Tuning a nanobody against an AMIN-like domain protein

The target, an AMIN-like domain-containing protein from Lentzea: MKRFAAALIAVGTALSVVPQAAAAEYAELTNVRTGRHATFDRVVFDLTGGQPQDSASVVAQPENCGSGKPISAPGVEFLEVRLTPADAHGYTGSRNFTTPDLANVRSVVFTCDFEADLSIAIGLGRANAGYRAFFLTSPPRYVVDIDH

The starting nanobody: QVQLVESGGGLVQAGGSLRLSCAVSGRIFSIVAMGWFRQAPGKEREFVATINWNDGSTLYADSVKGRFTISRDTAKNMVFLQMNSLKIEDTALYYCAVASGIRKSPLITPDDYQYWGQGTQVTVSS

In silico complex, binder last:
């Protein structure tokens, strides 16, 4: 069984400290807010719960994650952010809306809210925009800044 | 809750050296880079140097290349700026900053950084 594993631990080995990656924690999206700043547009996803893992990619066309069908929304390209584990089941706002008061962001479109996989696409008026996507606390929120 | 605290500023004669330090207290998710910016009275905050938190690669403003060296201590969440051959035009308030999160940005503008210190004054006299 594990006598050699115990003996290997005893053979002068420093404690095997496996760095524990911070475990992704379940979050729920409760609100979406937008704002125009001097040099960038900001989209804020208000959260409750913990901090999930995030990822981001640029896509030409947002698609529903279940059906694979394209979703109609304004943008020449889309920054799709994904939070896992997360959902928006308690969110009551629009899941496909335009942002006429912003400089580059044109739309916000939910692409997935299924099996703890939450993804939202942000339609952009120009290609290759710089961006920053990051978590803040107090209150918990996921922030996406899109350069003008 | 998150604080960045700069130290090491002061008055120095042209040609002299200073070493700035910055410590982060509190929790920051996903540090990507730490950098130094500076601001002289009446001017915009300008980029000085940045260091990638993962691989230690560095980028410098042209005005400081060869004179300034940025370094990091990832275990202590500290960044340093060794400033040699100081010139009168280096006089400024020097800010430490942290960039976090996923990004497509060059890390050379203030908007690329989410957390900032209060600054430490560097004054270079002739």
């Amino acid at each position: 069984m594990k006598r050699f594993a115990a003996a290997l631990i005893a053979v002068g080995t420093a404690l095997s400290v496996v760095p524990q990656a911070a475990a992704a924690e379940y979050a729920e999206l409760t609100n979406v807010r937008t704002g125009r700043h001097a040099t960038f547009d900001r989209v804020v996803f208000d959260l409750t719960g913990g901090q999930p893992q995030d990822s981001a990619s640029v896509v030409a066309q947002p698609e529903n994650c279940g059906s694979g069908k394209p979703i109609s929304a304004p943008g020449v390209e889309f920054l799709e952010v994904r939070l896992t584990p997360a959902d928006a089941h308690g969110y009551t706002g629009s899941r496909n809306f335009t942002t006429p008061d912003l400089a580059n962001v044109r739309s916000v479109v939910f692409t997935c809210d299924f099996e703890a996989d939450l993804s939202i696409a942000i339609g952009l008026g120009r290609a290759n925009a710089g961006y920053r996507a990051f978590f803040l606390t107090s209150p918990p929120r996921y922030v996406v800044d899109i350069d003008h | 809750q998150v604080q960045l605290v700069e130290s090491g500023g002061g008055l120095v004669q042209a040609g002299g050296s200073l070493r700035l330090s910055c410590a982060v207290s509190g929790r920051i998710f996903s540090i990507v880079a730490m950098g130094w910016f500076r601001q002289a009275p009446g001017k915009e905050r300008e980029f000085v140097a940045t260091i990638n938190w993962n691989d230690g690669s560095t980028l410098y403003a042209d005005s400081v290349k060869g004179r300034f060296t940025i370094s990091r201590d990832t275990a202590k969440n500290m960044v340093f700026l060794q400033m040699n051959s100081l010139k009168i035009e280096d006089t400024a308030l020097y800010y430490c900053a942290v960039a976090s999160g996923i990004r497509k940005s060059p890390l050379i503008t203030p908007d690329d950084y989410q957390y900032w210190g209060q600054g430490t004054q560097v004054t270079v006299s002739s």

Residues are numbered sequentially along each chain. The nanobody binds mainly through CDR3, whose backbone hydrogen bonds to target Tyr131 and Ala133. Nearby, binder Asp112 forms a salt bridge with target Arg132, while Phe29 in CDR1 rests on target Gln51. Every structure and outcome here is computed, and none has been measured experimentally. Each mutant is compared with the working design, the best so far.

We begin with G101F. Gly101 in CDR3 only grazes target Ala133 and Phe134. The predicted binding outlook is strongly negative. The mutant has no reliable pose, perhaps because a ring cannot fit where the loop runs so close to the target strand.

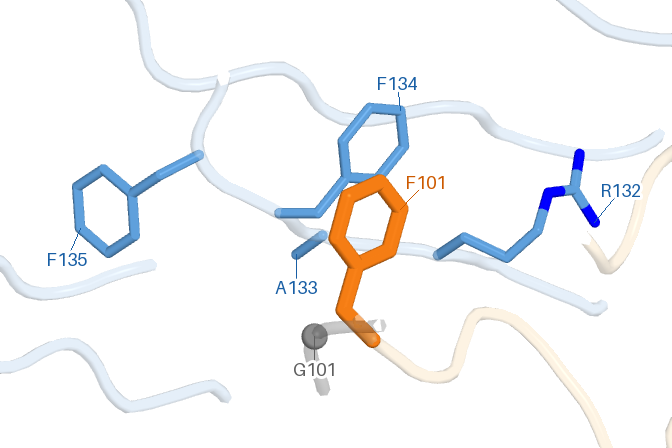
G101F overlaid on the earlier pose near target Ala133 and Phe134, with the old side chain gray, the new one orange and target residues blue. Throughout, dashed lines are the polar contacts of just the one model drawn; the text follows the consensus of the predictions, so the two can differ.

The next mutant combines F29I and S100R. Binder Phe29 lies against target Gln51, and Ser100 in CDR3 brushes Phe134. With both installed, the nanobody is predicted to be a far inferior binder. No dependable pose emerges, and either the lost ring or the bulky arginine could be responsible.

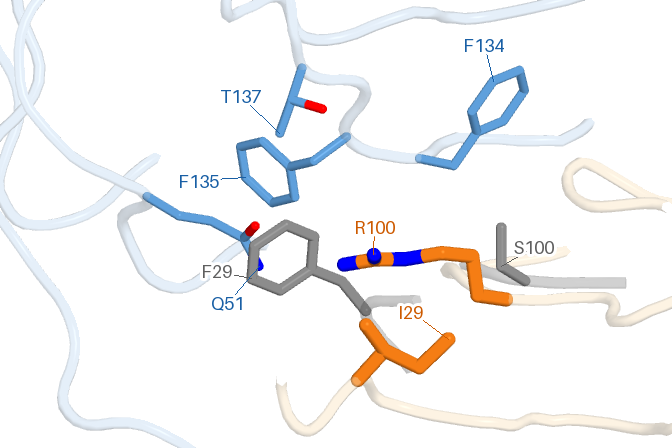
F29I and S100R with target Gln51 and Phe134.

Y115N replaces a CDR3 tyrosine that lightly touches target Phe135. For predicted binding, it is detrimental. Asn115 makes no lasting contact, although binder Arg27 gains a salt bridge to target Glu25, and binder Ile28 and Asn77 reach Pro19. The contacts do not explain the decline, but the tyrosine may support its own loop.

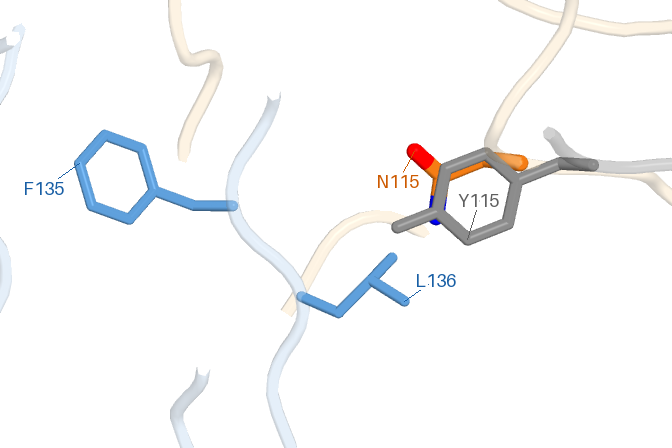
Y115N beside target Phe135 and Leu136.

Now consider I102F with D111K, both in CDR3. Ile102 packs against target Asp54, Ser55 and Ala56, while Asp111 touches Phe40 and hydrogen bonds to Thr39 and Arg132. With these mutations, the complex is expected to form much less readily. Phe102 loses Ala56. Lys111 gives up Phe40 and gains a salt bridge to target Asp147, but brings positive charge close to Arg132. Poor fit and repulsion may both contribute.

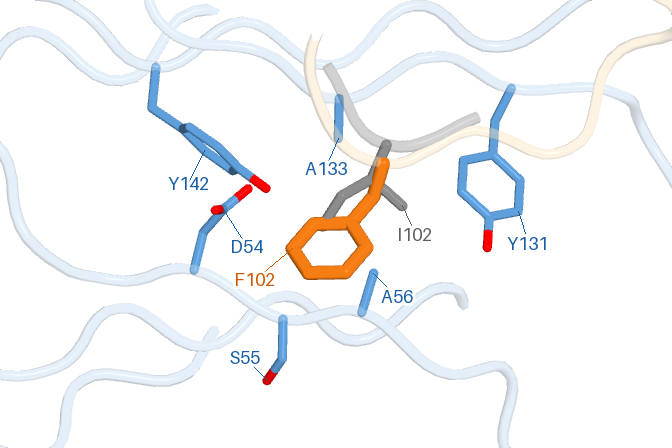
I102F with target Asp54, Ser55 and Ala56.

S100A removes the hydroxyl from the binder serine that skims target Phe134. The modelled outlook is negative. Ala100 makes the same faint contact, so the interface offers no explanation. The hydroxyl might help shape CDR3.

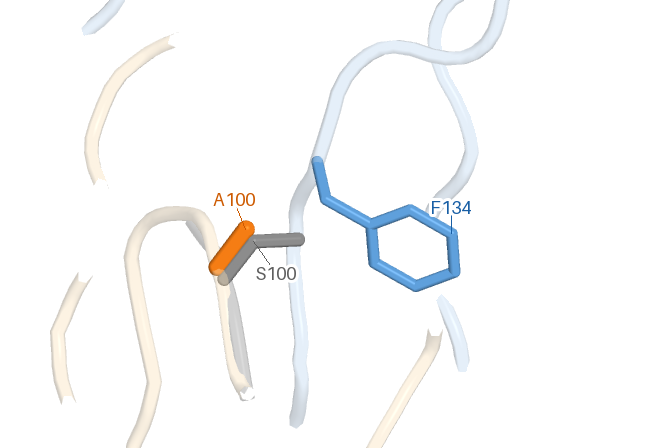
S100A next to target Phe134.

I102F now comes alone, replacing the isoleucine that sits on target Asp54 through Ala56. The model expects a far inferior binder and finds no convincing pose. The phenylalanine is thus damaging without D111K, probably because its rigid ring suits this patch poorly.

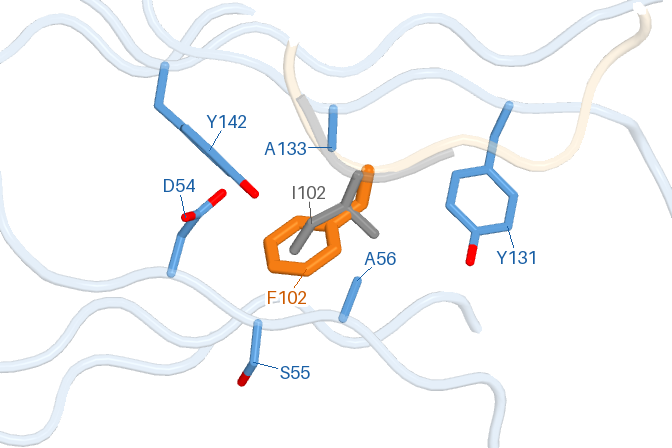
I102F near target Asp54, Ala56 and Tyr131.

R103Y changes a CDR3 arginine that lies against target Arg132, positive charge beside positive charge. As far as predicted binding goes, the mutation is beneficial. Tyr103 keeps the packing, and binder Gln114 now also reaches target Leu136. The ring probably offers Arg132 a broad surface without repelling it. R103Y enters the working design.

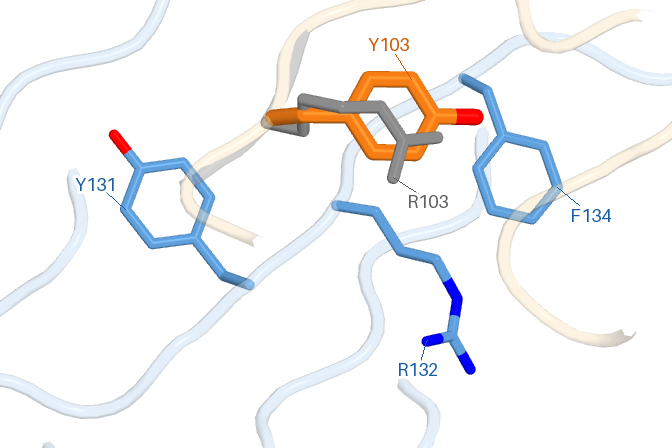
R103Y with target Tyr131, Arg132 and Phe134.

Q114W enlarges the CDR3 glutamine resting on target Phe134 and Leu136. The complex is predicted to form far less readily, and its pose is uncertain. Hydrophobic neighbors might seem to invite tryptophan, but there may be too little room.

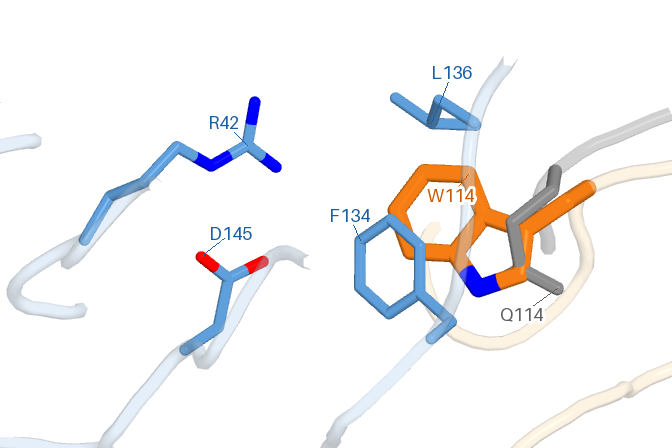
Q114W beside target Phe134 and Leu136.

Y103S and K104P alter adjacent CDR3 residues. Tyr103 covers target Arg132, and Lys104 packs against Tyr131 while pairing with its backbone. The computed outlook is strongly negative, with no trustworthy pose. Serine removes the ring, and proline lacks the amide hydrogen that backbone pairing often needs, but their effects cannot be separated.

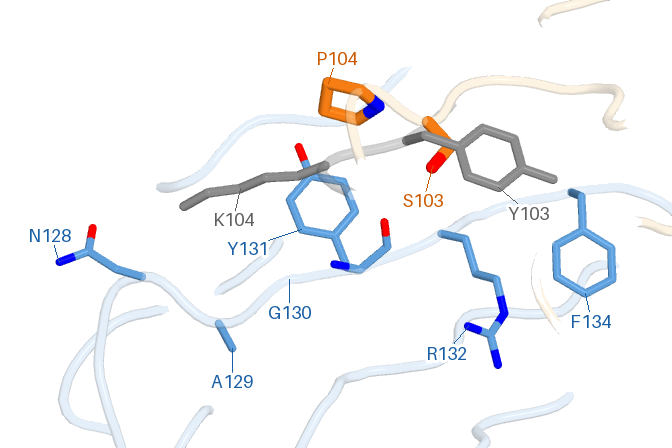
Y103S and K104P overlaid on the earlier pose near target Tyr131 and Arg132.

Y103N puts a small, neutral amide in place of the ring on target Arg132. With it installed, the nanobody is predicted to be an inferior binder. Asn103 still touches Arg132, and binder Asp111 regains a hydrogen bond to Thr39, but Gln114 loses Leu136. Since both side chains are neutral, tyrosine's advantage probably comes from its aromatic surface.

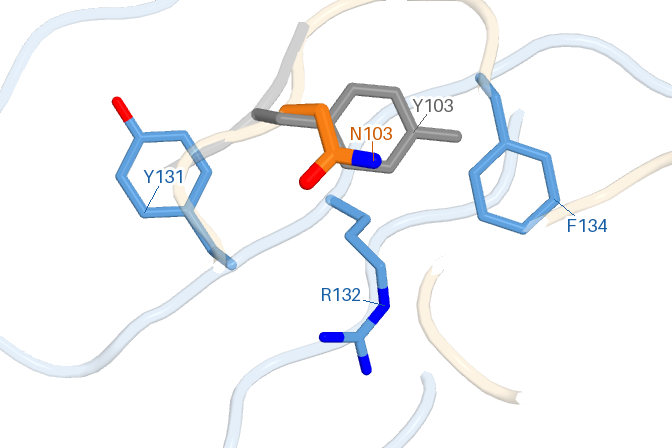
Y103N with target Arg132 and Phe134.

Another mutant pairs F29Y with I102A. Binder Phe29 now contacts target Ala22 as well as Gln51, and Ile102 occupies its patch at Asp54 through Ala56. For modelled binding, the pair is highly detrimental, and no credible pose is found. Alanine probably leaves the patch underfilled, though the added hydroxyl at position 29 could also matter.

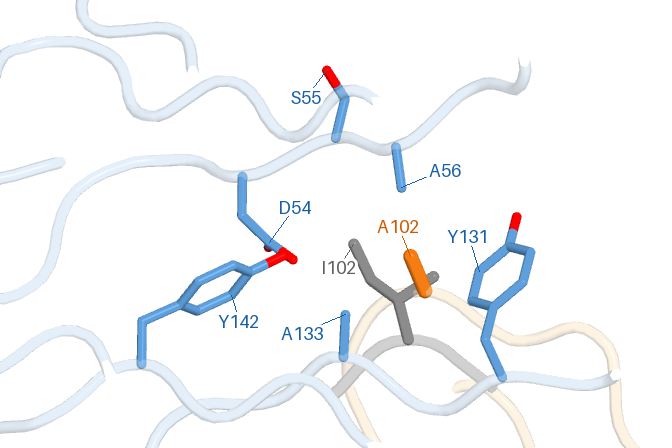
I102A with target Asp54, Ser55 and Ala56.

F29G and S100G strip two binder side chains: the ring on target Ala22 and Gln51, and the serine grazing Ala133 and Phe134. The complex is expected to form much less readily. Gly29 keeps only a faint touch on Gln51, while Gly100 grazes the same residues as before. Lost packing is a plausible cause, as is extra loop flexibility.

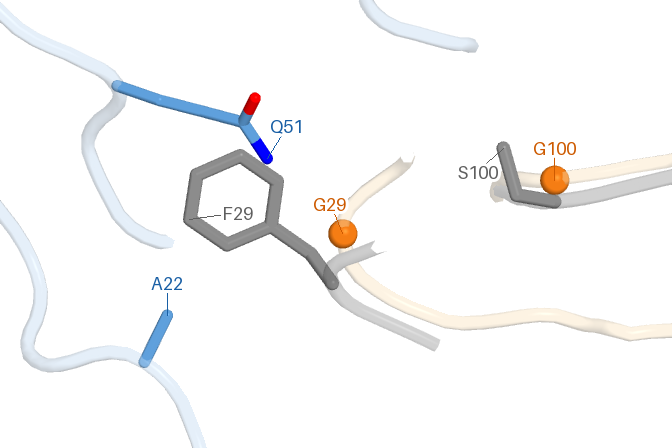
F29G and S100G, with target Ala22 and Gln51.

Next come I28F in CDR1 and N52Y in CDR2, where neither original residue consistently touches the target. The predicted outlook is positive. Phe28 packs against target Pro19 and forms a backbone hydrogen bond with Ala22, and binder Asn77 also reaches Pro19. Tyr52 makes no stable contact. Aromatic rings stack well on proline, making Phe28 the likelier contributor, but neither mutation is tested alone. Both join the working design.

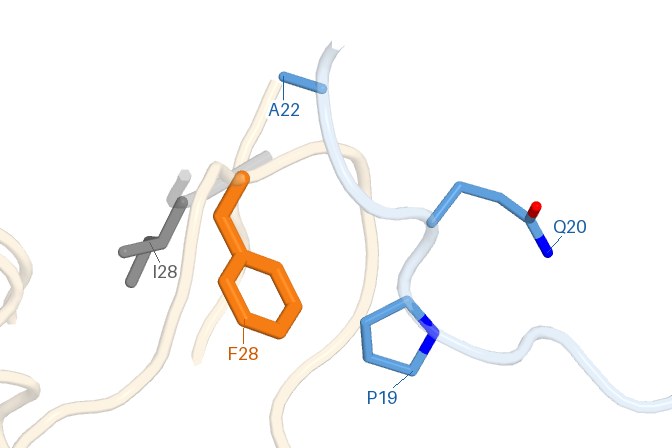
I28F with target Pro19, Gln20 and Ala22.

D111T removes a negative charge from a binder residue that, in the current model, only skims target Phe40, Arg132 and Phe134. The mutant is predicted to be an inferior binder. Thr111 still brushes Arg132 and Phe134; binder Asn77 leaves Pro19, and Arg27 pairs with Glu25. Aspartate may attract Arg132 even without close contact.

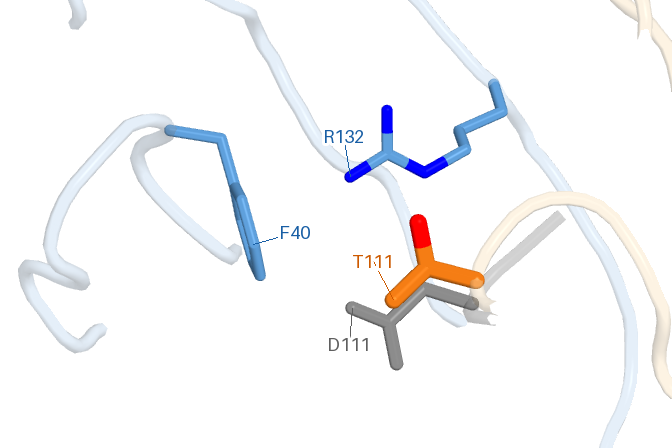
D111T near target Phe40 and Arg132.

S105R lengthens a CDR3 serine that just reaches target Tyr131 and Asp147. For computed binding, it is beneficial. Arg105 packs along Tyr131 and Arg132 and forms a salt bridge with Asp147. These gains apparently outweigh its proximity to the positive Arg132 and the loss of binder Asn77's contact with Pro19. S105R is carried forward.

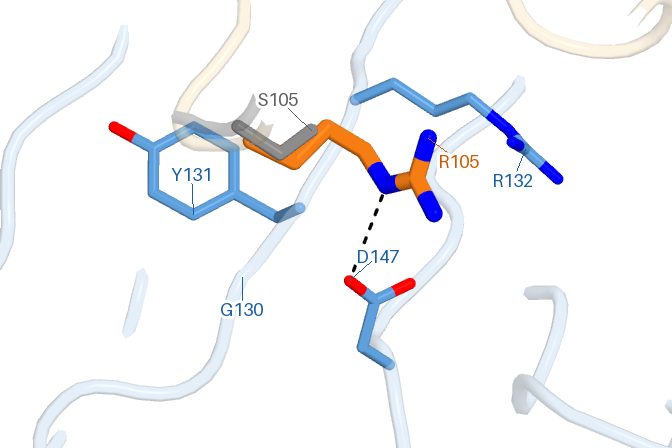
S105R with target Tyr131, Arg132 and Asp147.

I102M and D111E are conservative mutations. Binder Ile102 still packs on target Asp54 through Ala56, and Asp111 now forms a salt bridge with Arg132. With both changes, the complex is predicted to form less readily. Met102 retains isoleucine's contacts, but Glu111 has a backbone-mediated hydrogen bond to Arg132 instead of the salt bridge, and binder Phe29 loses target Ala23. The longer acid may be misplaced, though methionine could share the blame.

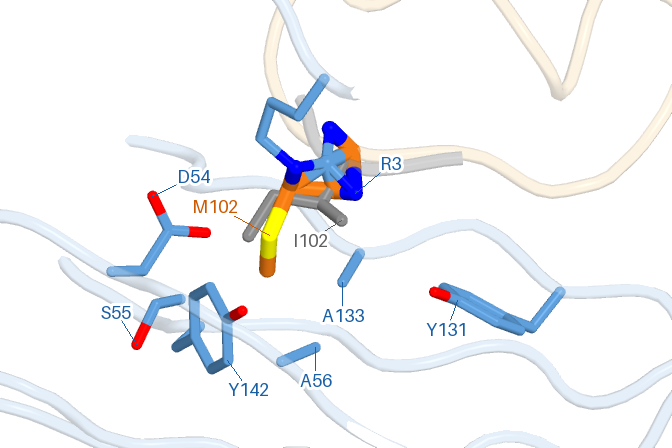
I102M with target Asp54, Ser55 and Ala56.

The best design overall carries I28F, N52Y, R103Y and S105R. It has a confidently modelled interface and is predicted to bind far better than the start.

Its sequence: QVQLVESGGGLVQAGGSLRLSCAVSGRFFSIVAMGWFRQAPGKEREFVATIYWNDGSTLYADSVKGRFTISRDTAKNMVFLQMNSLKIEDTALYYCAVASGIYKRPLITPDDYQYWGQGTQVTVSS

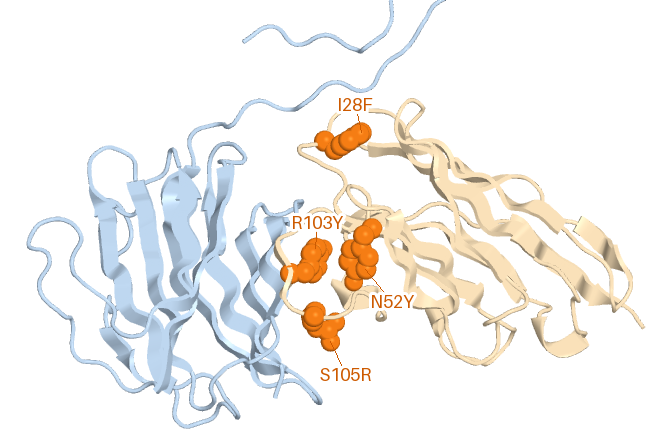
The final complex, with the target pale blue, the binder pale orange and the changed side chains as orange spheres.

For this target, the predictions favor a CDR3 whose backbone at positions 102 and 104 pairs with target Ala133 and Tyr131. Isoleucine is preferred at 102, against target Asp54 through Ala56. Target Arg132 is best met by an aromatic ring at binder position 103, aspartates at 111 and 112, and a hydrogen bond from Thr109. Positive charge is favored at binder position 105, where arginine reaches target Asp147, but not at 103. In CDR1, the best model places phenylalanines at 28 and 29, covering target Pro19, Ala22 through Ala24, and Gln51.

The predictions argue against large rings at binder positions 101, 102 and 114, and, less firmly because it was never tested alone, proline at 104. They also favor keeping Ser100, Asp111 and Tyr115, whose replacement weakens predicted binding even when they hardly touch the target.